# Redesigning a minibinder against a plasmid stabilization protein

Our target is a bacterial plasmid stabilization protein.

Target sequence: MKIYWSPLAVEKLENIFEYISKEDAAAADKLIGKIFKKVEVLSKFPQRVRKVPETNREEIREVFESEYRIIYRVEPKRVIVLSIRNFKQLLPVKDLK

Starting binder sequence: MKELLKKMKKYFSEEESKEVDEPYSIAENKNLSKKERKEALYELALNILMHYMKRSGNEELKKLREEAFKEIKEMIKEIEQ

Predicted complex (target, then binder):
Amino acid sequence: MKIYWSPLAVEKLENIFEYISKEDAAAADKLIGKIFKKVEVLSKFPQRVRKVPETNREEIREVFESEYRIIYRVEPKRVIVLSIRNFKQLLPVKDLK
Amino acid sequence: MKELLKKMKKYFSEEESKEVDEPYSIAENKNLSKKERKEALYELALNILMHYMKRSGNEELKKLREEAFKEIKEMIKEIEQ
Repeated sequence: MKIYWSPLAVEKLENIFEYISKEDAAAADKLIGKIFKKVEVLSKFPQRVRKVPETNREEIREVFESEYRIIYRVEPKRVIVLSIRNFKQLLPVKDLK
Repeated sequence: MKELLKKMKKYFSEEESKEVDEPYSIAENKNLSKKERKEALYELALNILMHYMKRSGNEELKKLREEAFKEIKEMIKEIEQ
């Protein structure tokens, strides 16, 4: 199953990289590598993870890496990474509901 | 976009250059479906970011990537219309 990254998800990934790399480039590289590894697993097992609790849509799923939620959509022939959010920043109380 | 990619490829290996050329060629081919062209633009955006991160101290490449990303967003909007 092929994995695609939406422009929003790419923006989020870049923002995370730039934010952390200002203080610790090695930590930024390590985190980005962990995120890529976690997403790579989705090509093999896209259905094994839980639904996003903020929505009832069955195709919207999430996985966690460190303090980040990786939100993706499962489609018949592909997986699209939609966004990455910091878990501690909250609930996008007003965004996903 | 062609000129932005040309400038960025000065910093890329041969393999990295293929990874941006191939999705770009798909994205600009108006004979292909909207879905295929949009998927290629997603791939282009990700590959540009991945190659930039290997060279994160390069300010010229950073600016080129930011410009390319804006154009990719515009191309996706045009395809959807």

Every structure and outcome here is a model's prediction, and none comes from an experiment.

## Trial 1: E39Q/L49I/M50Y

E39Q/L49I/M50Y leaves us with a weaker predicted binder than the starting design, our baseline. All three replacements sit on the binder's third helix. Originally, Glu39 hydrogen-bonds to the target's Tyr4 and forms a salt bridge with its Arg78. Leu49 rests against target Val10, Leu13 and Glu14, and Met50 against target Phe36. The variant cannot be placed reliably, so we cannot tell whether lost charge or altered shape is responsible. We keep the baseline.

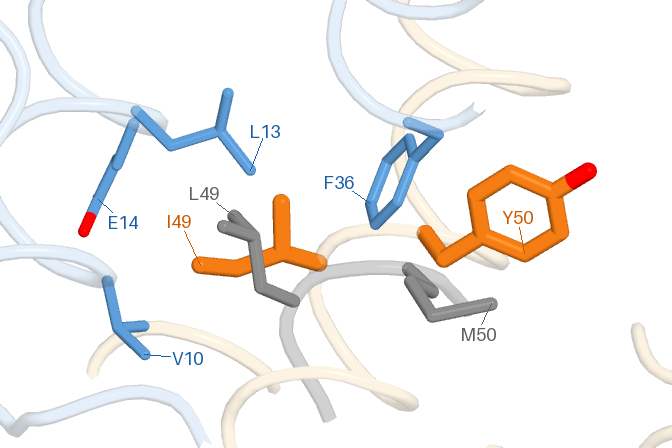
L49I and M50Y beside target Val10, Leu13, Glu14 and Phe36, with old side chains gray, new ones orange and target residues blue. Throughout, dashed lines are the polar contacts of just the one model drawn; the text goes by what most predictions agree on, which may be fewer bonds.

## Trial 2: E43P

Incorporating E43P is expected to leave affinity about the same. The binder's Glu43 pairs with target Lys2, whereas proline finds no lasting partner. Binder Glu39 also loses its salt bridge to target Arg78, while binder Lys35 no longer crowds that like charge. Proline usually strains a helix, and the contacts do not fully explain this tolerance. We stay with Glu43.

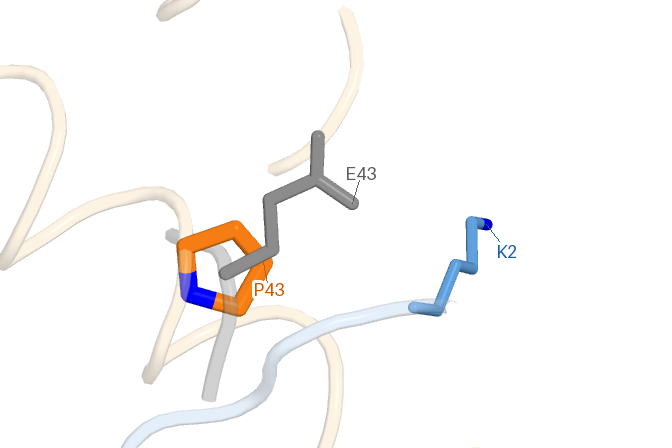
E43P beside target Lys2.

## Trial 3: Y42E/L46I/F69V

With Y42E/L46I/F69V, predicted affinity worsens. In the baseline, Tyr42 lies along target Trp5, Ser6 and Pro7, Leu46 meets target Trp5 and Phe36, and Phe69, on the fourth helix, covers target Val10. The variant has no dependable placement. Removing aromatic rings from a largely nonpolar patch is a plausible cost, but we cannot separate the replacements, and we keep none.

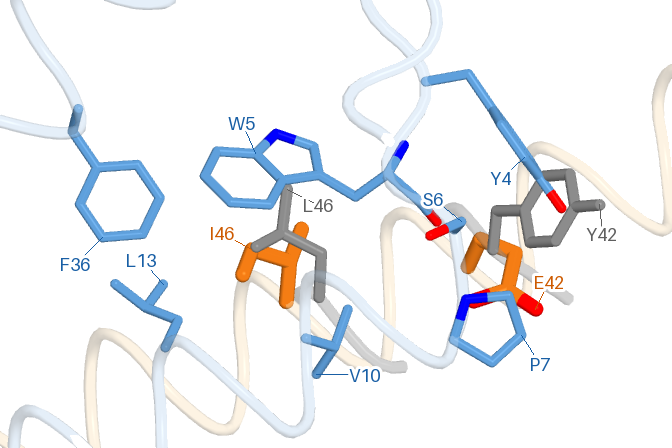
L46I and Y42E among target Tyr4, Trp5, Pro7, Val10 and Phe36.

## Trial 4: E39K/L46K/L49I

Checked in silico, E39K/L46K/L49I looks like a downgrade. One lysine would face the target's positive Arg78, the other would bring charge to its Trp5 and Phe36, and isoleucine would reshape the contact with its Leu13. These are inferences from the baseline, which stays, because no convincing complex emerges.

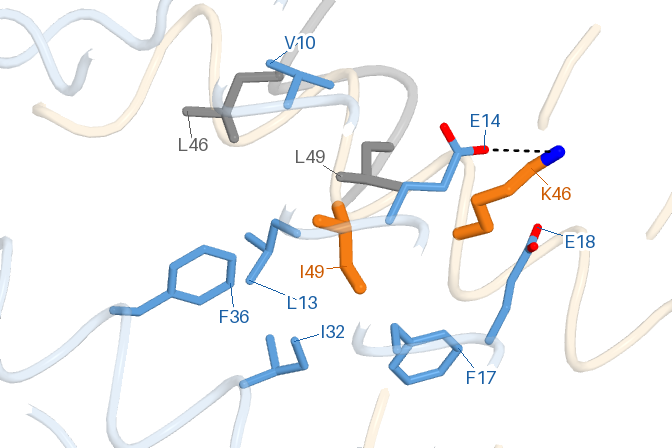
L49I and L46K near target Val10, Leu13, Glu14, Phe17 and Phe36.

## Trial 5: E39K/L46R

E39K/L46R is probably a worse binder, according to the prediction. Again the binding arrangement is uncertain. Arginine can stack on aromatic rings, but it may be too long and polar for leucine's place beside target Trp5 and Phe36. The accompanying charge reversal could also explain the result, and we discard both.

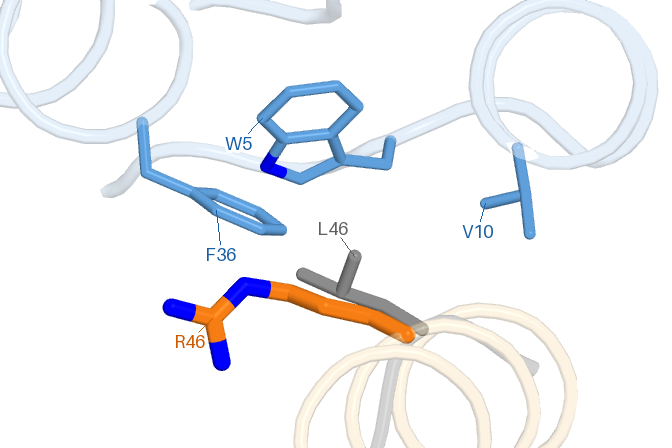
L46R beside target Trp5, Val10 and Phe36.

## Trial 6: E39K

With E39K alone, the binder is predicted to bind less readily. Now we can say that this reversal is harmful by itself. We have no trustworthy structure, but the likely reason is that attraction to target Arg78 becomes repulsion, and the hydrogen-bond acceptor for target Tyr4 disappears. Glu39 stays.

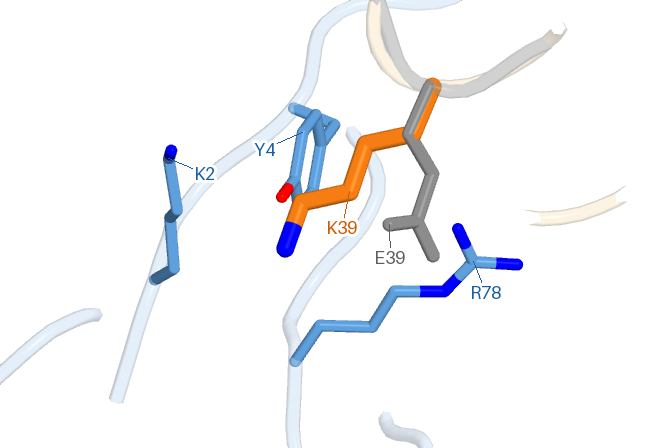
E39K, laid onto the earlier design's pose, with target Lys2, Tyr4 and Arg78.

## Trial 7: M50K/K73E

M50K/K73E leaves us with a predicted binder about as good as the baseline. Lys50 touches target Phe36 as methionine does, a reminder that lysine has a long hydrocarbon stem. Glu73 gives up Lys73's salt bridge to target Glu11, while binder Leu46 gains contact with target Val10. The effects may be small or may cancel, and the baseline stands.

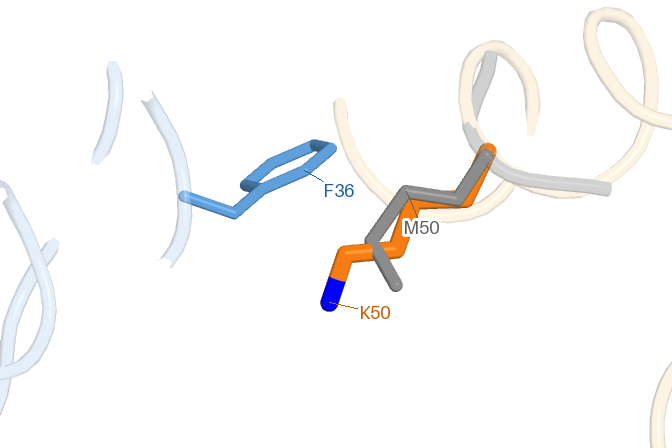
M50K beside target Phe36.

## Trial 8: L46Y/L49Y

Incorporating L46Y/L49Y is predicted to reduce affinity. These leucines cover the middle of the target's nonpolar surface, including Trp5, Val10, Leu13 and Phe36. Tyrosines may be too bulky here, though without a reliable complex that remains a guess. We retain both leucines.

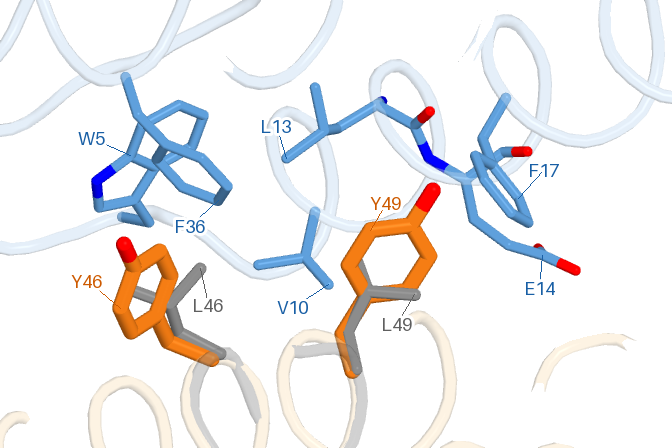
L46Y and L49Y, laid onto the earlier design's pose, with target Trp5, Val10, Leu13, Phe17 and Phe36.

## Trial 9: L64A

With L64A, computed affinity improves. Notice that neither leucine nor alanine at this fourth-helix position makes steady contact with the target. Yet the binder shifts: its Tyr42 and Leu46 reach target Val10, and its Leu49 reaches target Phe17, while its Glu39 loses the salt bridge to target Arg78. Perhaps the smaller side chain lets the helices settle differently. L64A enters the baseline.

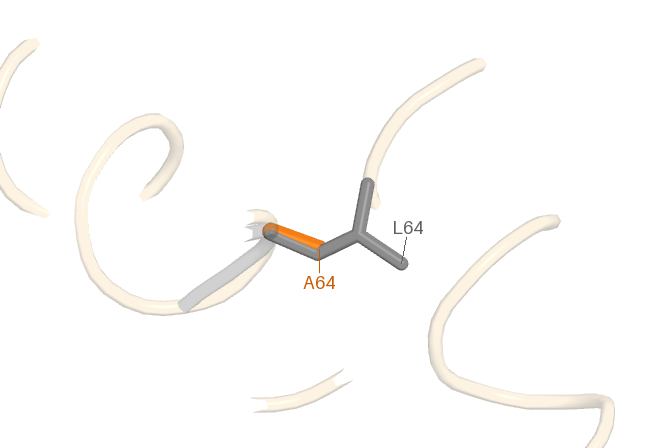
L64A, with the old binder laid onto the new pose and no target residue close enough to draw.

## Trial 10: Y42W/L46I

In silico, Y42W/L46I looks like a step down. Trp42 keeps tyrosine's contact with target Pro7 but loses target Val10. Ile46 touches the same residues as leucine, while binder Leu49 comes away from target Phe17. Both replacements are hydrophobic, which suggests that shape matters too. Neither is carried forward.

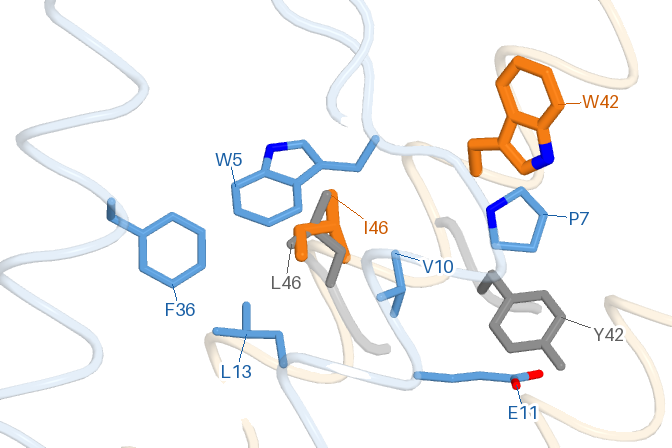
L46I and Y42W among target Trp5, Pro7, Val10 and Phe36.

## Trial 11: L46A/M50F/K73R

The prediction marks L46A/M50F/K73R as a far worse binder. Alanine probably cannot fill Leu46's space among target Trp5, Val10 and Phe36. Phenylalanine adds rigid bulk beside that same Phe36, and arginine replaces a lysine that now pairs with target Glu18. No credible placement helps us divide the blame, so we move on with the baseline unchanged.

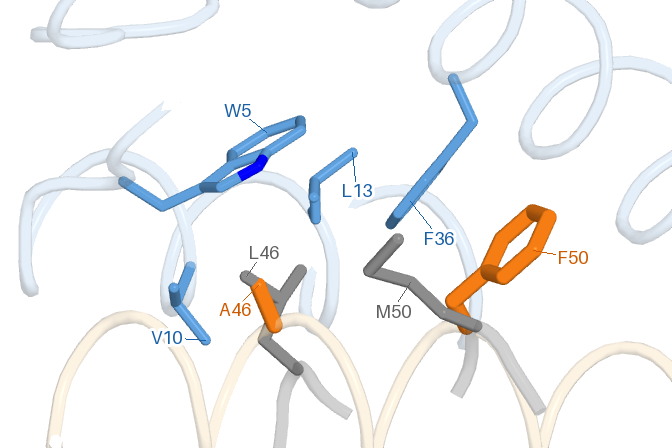
L46A and M50F near target Trp5, Val10, Leu13 and Phe36.

## Trial 12: M53I/E66K

Carrying M53I/E66K, the binder is predicted to bind far more readily. Ile53, on the third helix, keeps methionine's contacts with target Asp29 and Ile32 but loses target Phe36. Position 66, on the fourth, has no stable partner before or after, and binder Lys73 loses its salt bridge.

So the contacts do not explain the gain. One possibility is that swapping negative charge for positive suits the target's acidic Glu14 and Glu18 from a distance, but neither replacement is tested alone. Both join the baseline.

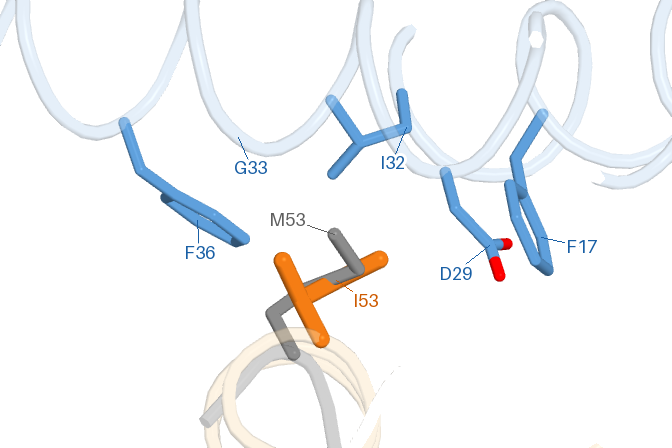
M53I among target Phe17, Asp29, Ile32 and Phe36.

## Trial 13: L46Q/I53V

L46Q/I53V leaves the modelled binder much weaker. Gln46 gains a hydrogen bond to target Trp5 but loses leucine's contacts with target Val10 and Phe36. Val53 trades target Asp29 for Phe17. Elsewhere, binder Tyr42 lets go of target Glu11, and binder Leu49 of target Phe17. The new hydrogen bond apparently cannot repay these losses, and we drop the pair.

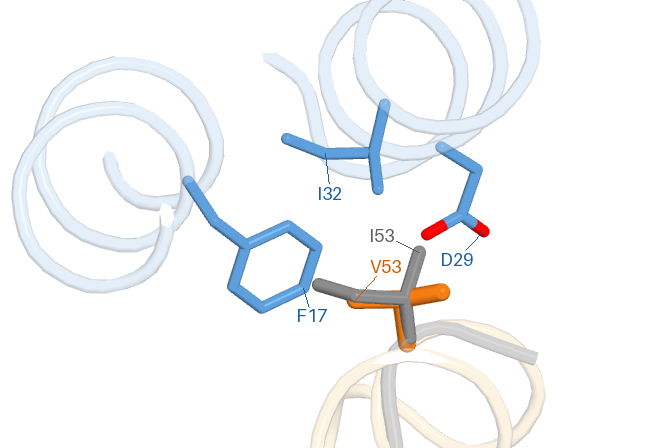
I53V, with the old binder laid onto the new pose, near target Phe17, Asp29 and Ile32.

## Trial 14: Y42M/I53V/F69W

Incorporating Y42M/I53V/F69W is expected to reduce affinity sharply. Met42 still touches target Pro7 and Val10 but lacks tyrosine's hydrogen bond to target Glu11. Val53 keeps isoleucine's partners, and Trp69 extends from target Glu14 onto Val10 and Glu11, so a wider reach is no guarantee. Valine appears in both this setback and the previous one, but never alone. The baseline holds.

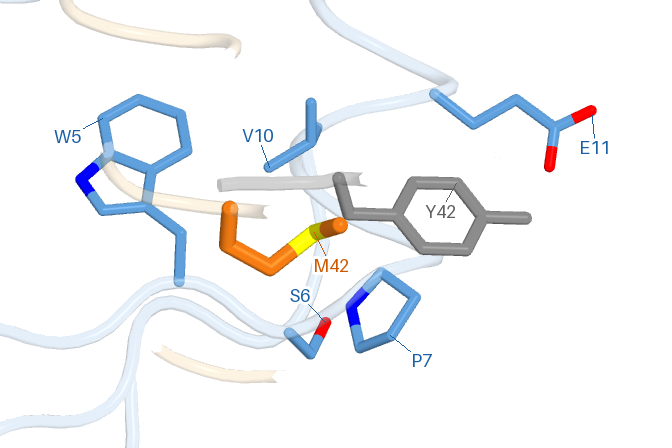
Y42M beside target Trp5, Pro7, Val10 and Glu11.

## Trial 15: K35E/A45N/M50K

With K35E/A45N/M50K, all on the third helix, predicted affinity improves. Lys35 has no steady partner, whereas Glu35 forms a salt bridge with target Arg78. Asn45 rests on target Val10, which alanine only grazes, and Lys50 maintains contact with target Phe36.

The binder shifts, so its Glu39 recovers its bonds to target Tyr4 and Arg78, while its Tyr42 leaves target Val10 and Glu11. Better charge matching is an appealing explanation, although we cannot credit one replacement. All three go into the baseline.

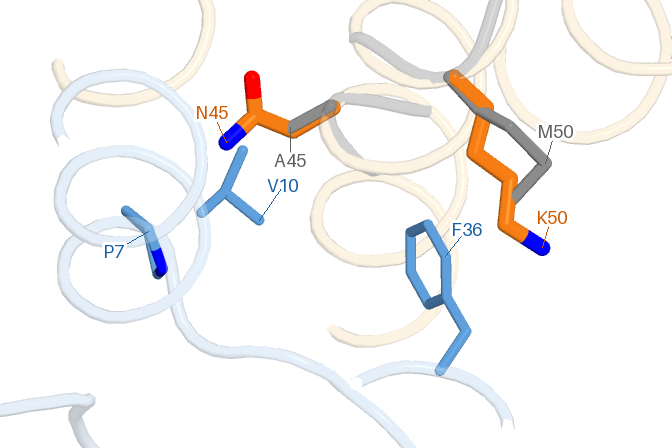
A45N and M50K, with the old binder laid onto the new pose, near target Pro7, Val10 and Phe36.

## Trial 16: L46E

Checked computationally, L46E looks like a downgrade. Glutamate holds on to target Trp5 but loses target Val10 and Phe36. Here we see position 46 changed in isolation, and the likely lesson is that a carboxylate, which prefers water, suits this nonpolar patch poorly. We keep leucine.

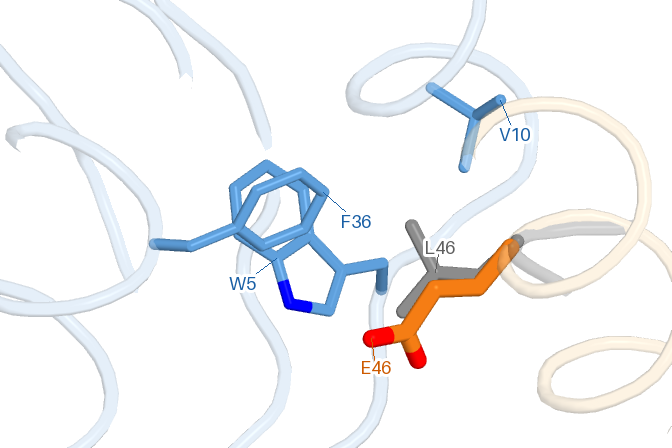
L46E beside target Trp5, Val10 and Phe36.

## What this target wants

Our best design carries K35E/A45N/M50K/M53I/L64A/E66K and is predicted to be a far better binder than the start, with a confidently modelled interface.

Final binder sequence: MKELLKKMKKYFSEEESKEVDEPYSIAENKNLSKEERKEALYELNLNILKHYIKRSGNEELKKARKEAFKEIKEMIKEIEQ

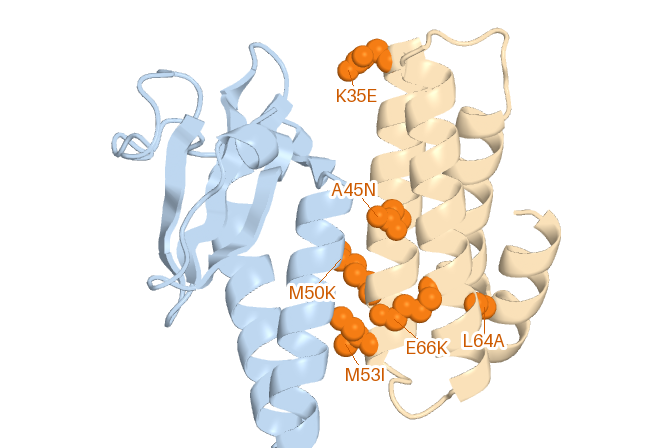
The whole final complex, with the target pale blue, the binder pale orange and side chains that differ from the start as orange spheres.

The predictions favor a closely fitted hydrophobic center. Binder Leu46 sits against target Trp5, Val10 and Phe36, binder Leu49 against target Val10, Leu13 and Glu14, and binder Tyr42 along the target from Tyr4 to Pro7. Around them, the binder's Ile53 meets target Phe17, and its Phe69 and Ile76 meet target Pro7. Position 50 tolerates lysine, and alanine is preferred to leucine at position 64, outside the contact surface.

At the edges, they favor complementary charges. The binder's Glu35 and Glu39 pair with target Arg78, and its apparently more dispensable Glu43 with target Lys2. On the acidic side, binder Arg65 pairs with target Glu14, and binder Lys66 now bridges to target Glu14 and Glu18.

The clearest things to avoid are lysine at binder position 39 and glutamate at 46, each predicted to weaken binding by itself. Every other variant that replaces Tyr42, Leu46, Leu49 or Phe69 also fares worse, though always with several changes together. On balance, the predictions favor preserving that center and matching the charges around it.